Interviewer: What surface of the target does this binder cover?

Designer: The target is shikimate kinase from Trueperella. The 72-residue minibinder lies across several helices and the strands beside them, an alanine-rich surface with a few aromatic side chains and a row of acidic ones along one side. All the structures and outcomes here are computed predictions, untested by experiment.

Interviewer: The target sequence is: MSAIFLIGAPGTGKSAVVGELAKLGFTAADVDAAVAAAHGYSLEDFYVLLAPEQRKVLVAEALSDFLDDVDSDPAGRWALAIPSDALGDSLDDPEHVPVRERLRVGTVVKLTADLSTLVTRNGLIGQRSATLVMPRKEFRLMLGARDEVYDAVADRIYDTTRRDVAELAKELVGLV

The starting binder is: LSPEEKLLLQKDRAIRNLSRDMKNSPSLYLGDAGDPGSGESEAEIELAHRNVYPAVLIWIKKSFKRRIEALQ

A model of the two together, with the target as the first chain:
Amino acid sequence: MSAIFLIGAPGTGKSAVVGELAKLGFTAADVDAAVAAAHGYSLEDFYVLLAPEQRKVLVAEALSDFLDDVDSDPAGRWALAIPSDALGDSLDDPEHVPVRERLRVGTVVKLTADLSTLVTRNGLIGQRSATLVMPRKEFRLMLGARDEVYDAVADRIYDTTRRDVAELAKELVGLV
Amino acid sequence: LSPEEKLLLQKDRAIRNLSRDMKNSPSLYLGDAGDPGSGESEAEIELAHRNVYPAVLIWIKKSFKRRIEALQ
Repeated sequence: MSAIFLIGAPGTGKSAVVGELAKLGFTAADVDAAVAAAHGYSLEDFYVLLAPEQRKVLVAEALSDFLDDVDSDPAGRWALAIPSDALGDSLDDPEHVPVRERLRVGTVVKLTADLSTLVTRNGLIGQRSATLVMPRKEFRLMLGARDEVYDAVADRIYDTTRRDVAELAKELVGLV
Repeated sequence: LSPEEKLLLQKDRAIRNLSRDMKNSPSLYLGDAGDPGSGESEAEIELAHRNVYPAVLIWIKKSFKRRIEALQ
């Protein structure tokens, strides 16, 4: 099984790394982006215009479908960007263990970046928010809560604050 | 239109949109913030079509099949 699963907070570079892995021959998807585009939304509108409960259901169903496809293709090389909330906000959340166990079929790679970089990449400084609509304080609290969740699952951790994502993707190919 | 017929039209539209986007702007399906589609080389577009399109196409078909079966 040669699957790479990217986890981490919004703005850490999951989509960019998956895109570079696609260029290197991996069968690839960013689960959030695929769902949004297939329903006629920009990724920003998907997070802004849908009720969170509805969005979470659509994303969870899509993630399960993609993981079923990974399981059915043992000869394939897969790269999936995992929705940042898919592993829950705490180790006790009901979705944490089931999703964690599904991801064990591949190599789980956590991406991280410093707070100021994540704030900038998510547009929390200006009027334009790419994927998030929340105050900086709430964003920081979310990052803290989720960091423990990601660390419990990750096989490898990479900081993308000052990292070339194309170079990182090439390094990840060596893990599978 | 019946609920099933509405879903079949939505599926057809989603597949047409995917085909167009993989040809013109594959980054829409990779969430590639800050690198919007029209500047991509023909080689990059071809790789995305080969490596992103099948995964998303399969997912779209599964999603609509499940929704149509739920009408039964």

Each variant is made from the best design so far, the incumbent, and compared with it. Binder K62, in helix 3, rests against target D65 and forms a salt bridge with D69. Is K62->R better, worse or the same for binding?

Designer: Worse, by prediction, and the variant has no reliable placement on the target. Arginine keeps the positive charge, so charge alone seems insufficient here. Its broader tip may fit less well than lysine's.

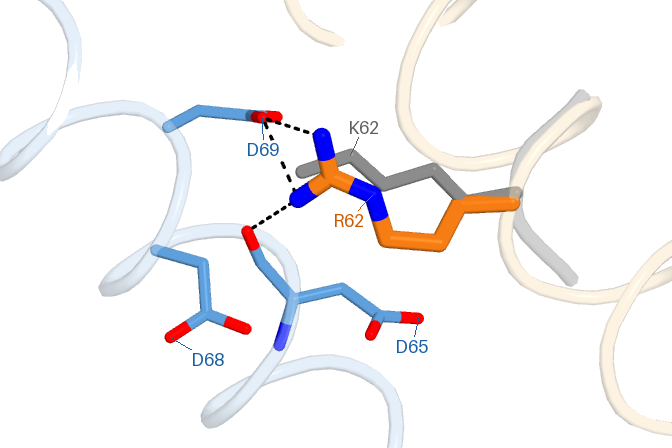
K62->R, with the old side chain in gray, the new one in orange and target D65, D68 and D69 in blue. Only one of the repeated predictions is pictured each time, with dashes for its possible hydrogen bonds; the discussion ignores those that don't recur across predictions.

Interviewer: How does predicted affinity change when the same lysine, the partner of target D69, undergoes K62->I?

Designer: It falls, and the bound arrangement is uncertain. Isoleucine is short, branched and unable to form a salt bridge. Taken with arginine, this suggests that the acidic patch suits a side chain both slender and positive.

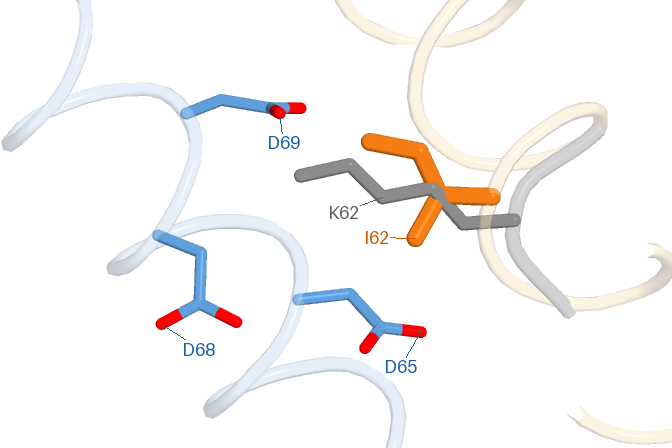
K62->I beside target D65, D68 and D69.

Interviewer: Binder N51, also in helix 3, hydrogen-bonds to the backbone of target A22, nestles against A22, G25 and F26, and pairs backbone to backbone with A28. Does N51->I damage the interface?

Designer: Yes, binding likely suffers. No trustworthy new contacts emerge, but isoleucine lacks the amide that bonds to the target backbone, a plausible cause.

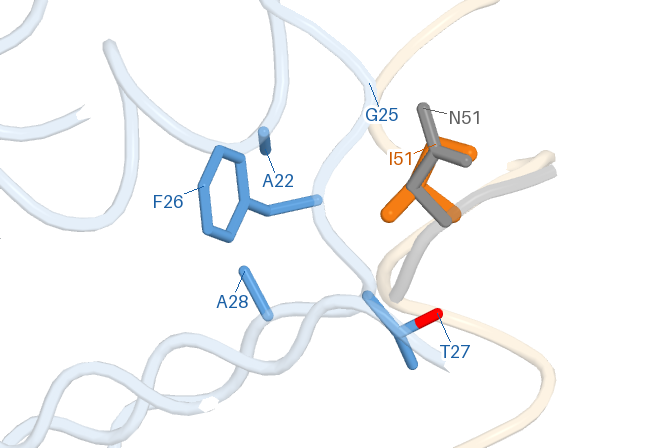
N51->I near target A22, G25, F26, T27 and A28.

Interviewer: K23->R/N51->H changes that same backbone-binding asparagine along with the binder's K23, a helix 1 residue with no steady target contact. Does it disrupt association?

Designer: Yes, predicted association is disrupted, with no dependable pose. Histidine can form hydrogen bonds, but its ring may not reproduce asparagine's fit. Either mutation could be responsible, though.

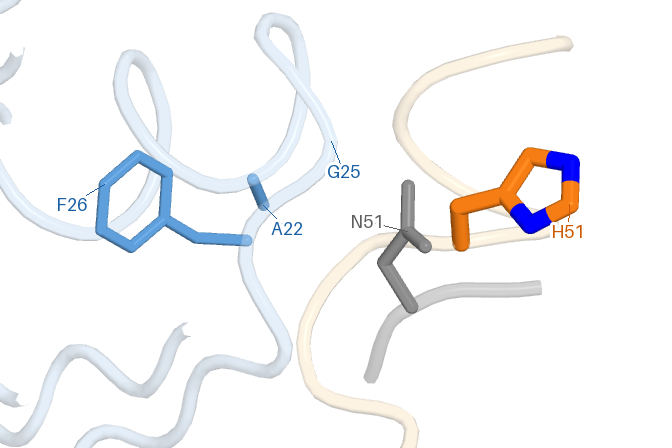
N51->H near target A22, G25 and F26.

Interviewer: Binder Y29, in helix 2, lies over target A34 and A37, while binder K62 pairs with target D69. Tighter or looser after Y29->M/K62->M?

Designer: Looser, as modelled, and the docking is unclear. Methionine is slender like lysine but uncharged, and it cannot offer the alanines a flat ring as tyrosine does. Either loss may matter.

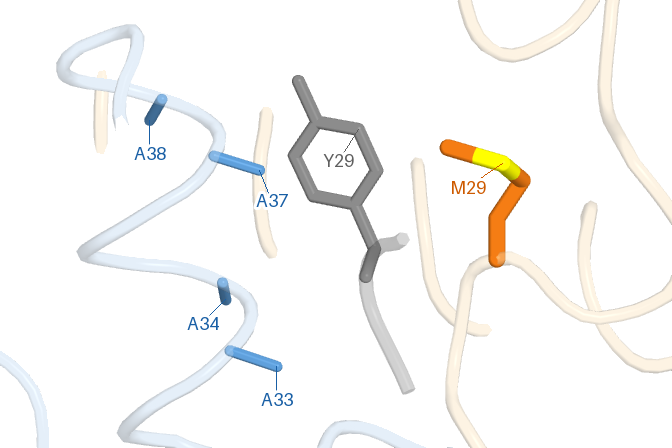
Y29->M, laid onto the earlier design's pose, with target A33, A34, A37 and A38.

Interviewer: In binder helix 3, V52 grazes target A22 and A28, and R67 just reaches target H39. Is V52->R/R67->S better, worse or the same?

Designer: The prediction is worse, with no settled complex to inspect. A long, charged arginine may be hard to house among alanines, and serine may be too short to reach the histidine. The two effects aren't separated.

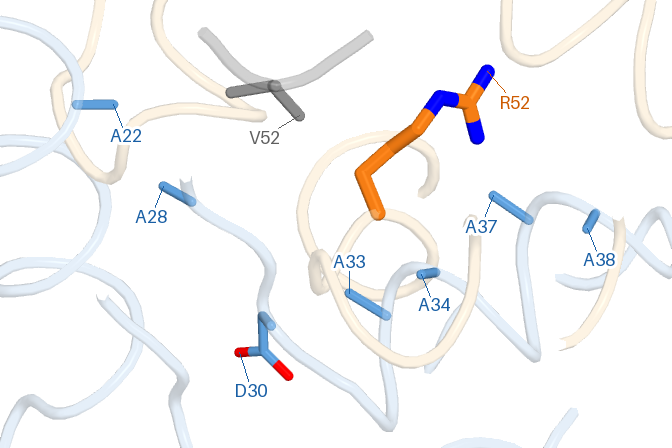
V52->R, laid onto the earlier design's pose, with target residues including A22, A28 and D30.

Interviewer: Binder G31, in a loop, skims target S15, D30 and A33, and binder V56, in helix 3, sits against target A34. What does G31->S/V56->Y do to predicted affinity?

Designer: It falls, so the starting design remains the incumbent. Without a credible pose, I can only suggest that tyrosine crowds a close approach between helices, or that serine restricts a turn that glycine allows.

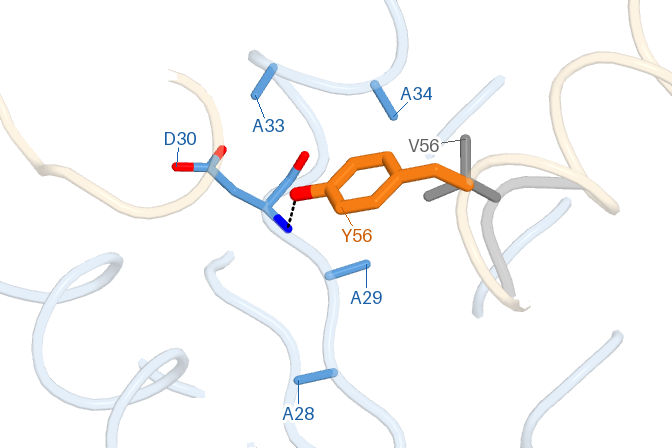
V56->Y beside target A28, A29, D30, A33 and A34.

Interviewer: In binder helix 3, I58 brushes target D69. Its neighbour W59 covers target V35, A38, A62, D65 and F66, and hydrogen-bonds to D65. Does I58->H/W59->H damage the interface?

Designer: No, predicted binding benefits greatly, and this becomes the incumbent. H58 hydrogen-bonds to target D69, while H59 keeps a bond to D65 and fits against A34, A62 and F66.

Elsewhere, binder Y29 shifts from target A37 toward A33, binder L30 meets target G19 and loses its backbone bond to S15, and binder K62 bonds to the backbone of target D65. A polar partner for D69 probably helps, and a smaller ring at 59 may let the binder settle differently, but neither mutation can take the credit alone.

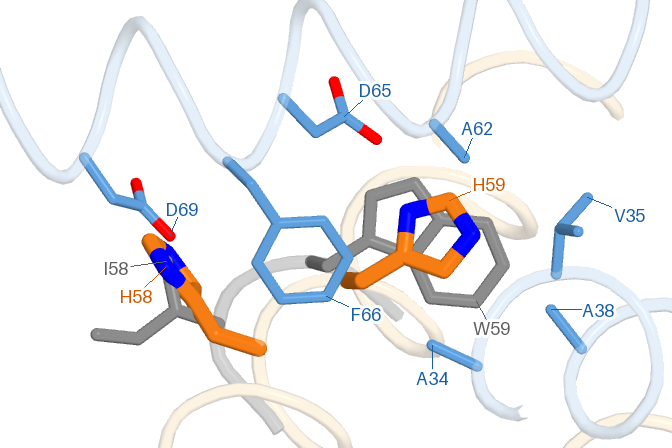
I58->H/W59->H with target A34, V35, A38, A62, D65, F66 and D69.

Interviewer: Binder L18, in helix 1, has no lasting target contact, and binder H59 now bonds to target D65. Does L18->F/H59->Y disrupt association?

Designer: No, predicted association is about the same, and the incumbent stays. F18 makes no steady contact either. Y59 lacks the hydrogen bond but spreads over target A34, V35, A38, A62, D65 and F66, and binder Y29 regains target A37. Broader packing may offset the missing bond.

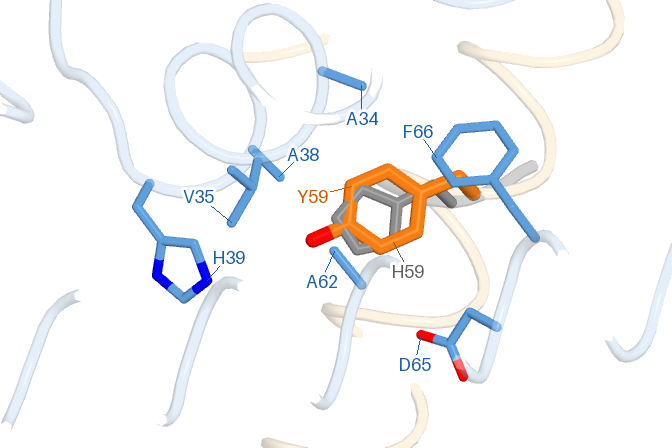
H59->Y among target A34, V35, A38, H39, A62, D65 and F66.

Interviewer: Binder E40, in a loop, forms a salt bridge with target K23 but lies near the like-charged E20. Binder H59 still has its bond to target D65. Tighter or looser after E40->S/H59->F?

Designer: Neither, really, in the prediction, so the pair isn't kept. S40 touches and hydrogen-bonds to target K23. F59 covers the same residues as tyrosine, again without the bond to D65. Both mutations could be neutral, or their effects could cancel.

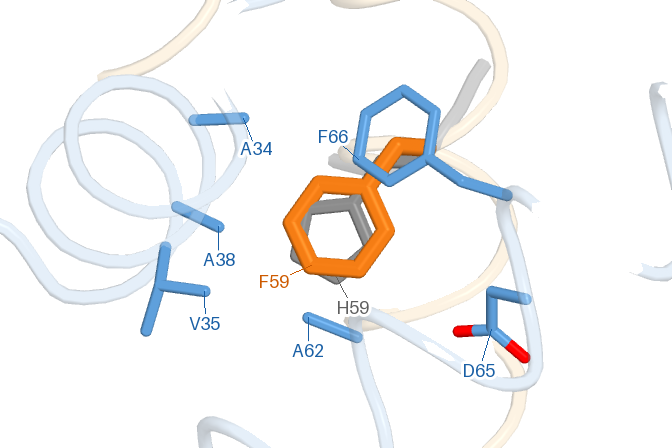
H59->F among target A34, V35, A38, A62, D65 and F66.

Interviewer: Binder R66, in helix 3, forms salt bridges with target E61 and D65, the acid that binder H59 also engages. How does H59->R/R66->Y compare with the incumbent?

Designer: It is predicted to be far worse, with no convincing bound position. Tyrosine gives up the charge behind those bridges, and arginine brings a charge into a largely nonpolar site. Either could be costly.

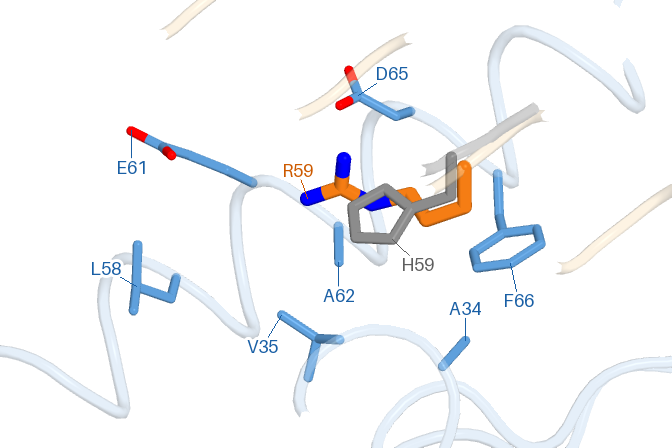
H59->R with target A34, V35, L58, E61, A62, D65 and F66.

Interviewer: What happens to predicted affinity with E40->S alone, replacing the glutamate near target E20 and K23?

Designer: It rises, giving a new incumbent. Serine lies against target K23 and hydrogen-bonds to it, although binder K62 loses its bond to the backbone of target D65. The likely benefit is relief from repulsion by E20 while K23 stays engaged. It also suggests that phenylalanine at 59 offsets this gain when the two are combined.

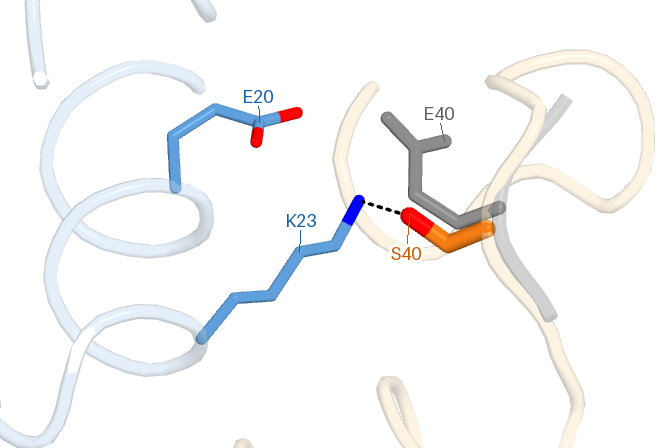
E40->S beside target E20 and K23.

Interviewer: The binder's A33, in a loop, rests on target G19 and E20, and its backbone bonds to target K23. Does A33->D damage the interface?

Designer: Yes, binding is expected to suffer, so alanine stays. D33 holds no steady contact. The incumbent's links from binder G31, S40 and A48 to target S15, K23 and A22, respectively, are lost, while binder E44 and L47 pick up target K23. Repulsion between aspartate and target E20 probably displaces the loop.

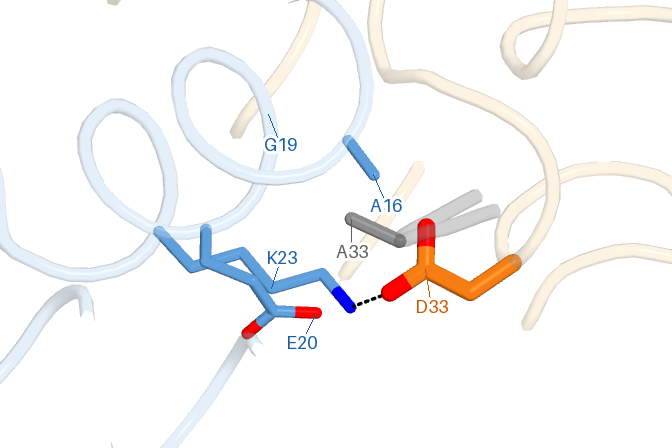
A33->D near target A16, G19, E20 and K23.

Interviewer: Binder H59 sits against target A34, A62 and F66 and bonds to D65. Does H59->R by itself disrupt association?

Designer: Yes, severely in the prediction, and no clear pose remains. Since binder R66 is intact, this mutation is enough for a large loss. Despite the nearby acid, the site seems to prefer a ring to a long, charged chain.

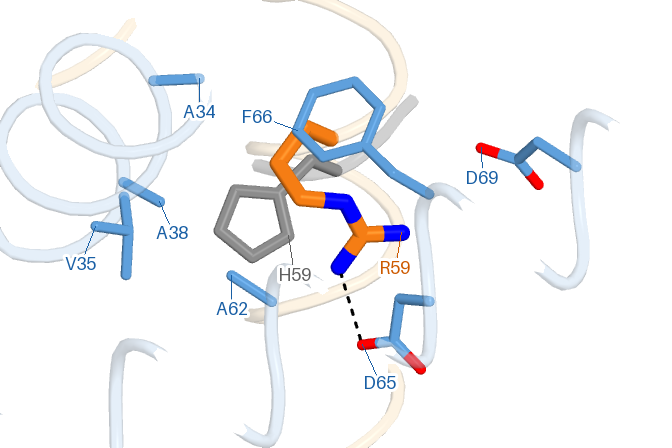
H59->R with target A34, V35, A38, A62, D65, F66 and D69.

Interviewer: Binder L28, in helix 2, only grazes target A33, and binder H49, in helix 3, has no consistent target contact. Tighter or looser after L28->I/H49->V?

Designer: Tighter, as computed, and both mutations are carried forward. I28 still only grazes the target, and V49 has no steady contact. The binder's A33 newly meets target A16, but the contacts don't really explain the gain. An effect on the binder's own shape is possible.

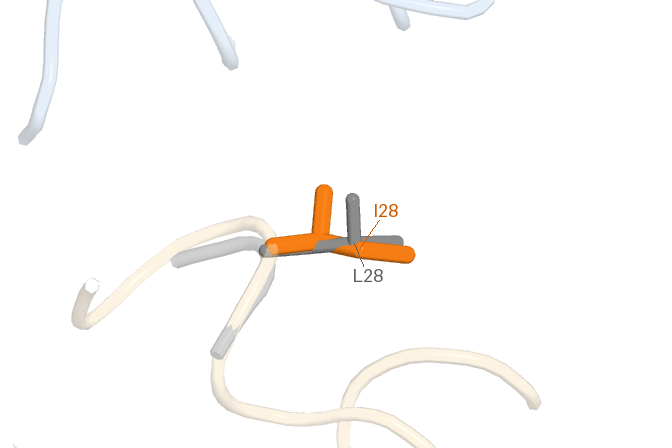
L28->I, with no target residue close enough to be drawn.

Interviewer: Binder L30, in helix 2, lies against target G19. Is L30->S better, worse or the same?

Designer: Far worse, by prediction, so leucine stays. S30 makes a backbone-to-backbone hydrogen bond with G19, and binder K62 regains the backbone of target D65. However, binder G31 loses its bond to target S15, and binder A33 leaves target A16 and G19. Glycine has no side chain, so leucine's bulk probably fills the space above it and holds the adjoining binder loop in place.

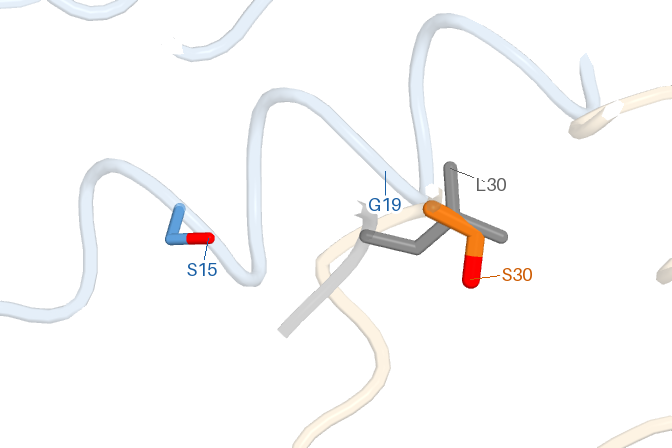
L30->S beside target S15 and G19.

Interviewer: Which design is best overall?

Designer: The one carrying L28->I/E40->S/H49->V/I58->H/W59->H. It is predicted to bind far better than the start, with a confidently modelled interface.

Its sequence is: LSPEEKLLLQKDRAIRNLSRDMKNSPSIYLGDAGDPGSGSSEAEIELAVRNVYPAVLHHIKKSFKRRIEALQ

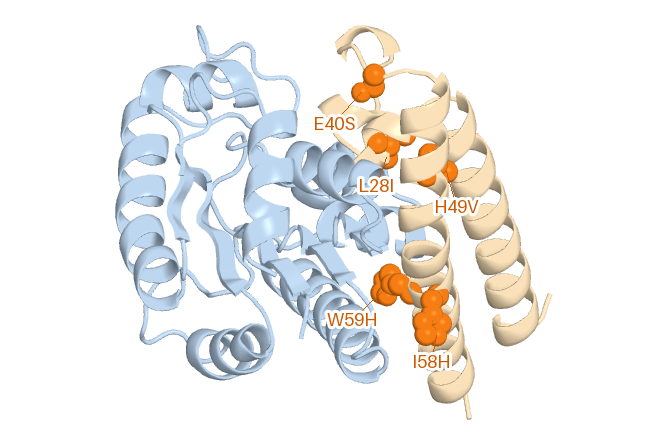
The whole final complex, with the target in pale blue, the binder in pale orange and side chains that differ from the start as orange spheres.

Interviewer: What does this target want from a binder?

Designer: The predictions favor hydrogen-bonding and positive side chains along binder helix 3, facing target E61, D65 and D69: histidines at 58 and 59, lysine at 62 and arginine at 66. Position 59 also meets nonpolar surface, where phenylalanine and tyrosine appear tolerated. Binder N51 supplies an amide for the target backbone, while compact V52, A55 and V56 cover the alanines and aromatics, though these three are never varied alone.

In helix 2 and the loop beyond it, the favored design has a ring at 29, leucine at 30 over target G19, and small, uncharged residues at 31, 33 and 40. The predictions argue against acids near target E20, serine at binder position 30, isoleucine at 51, arginine at 59, and replacing binder K62 even with arginine.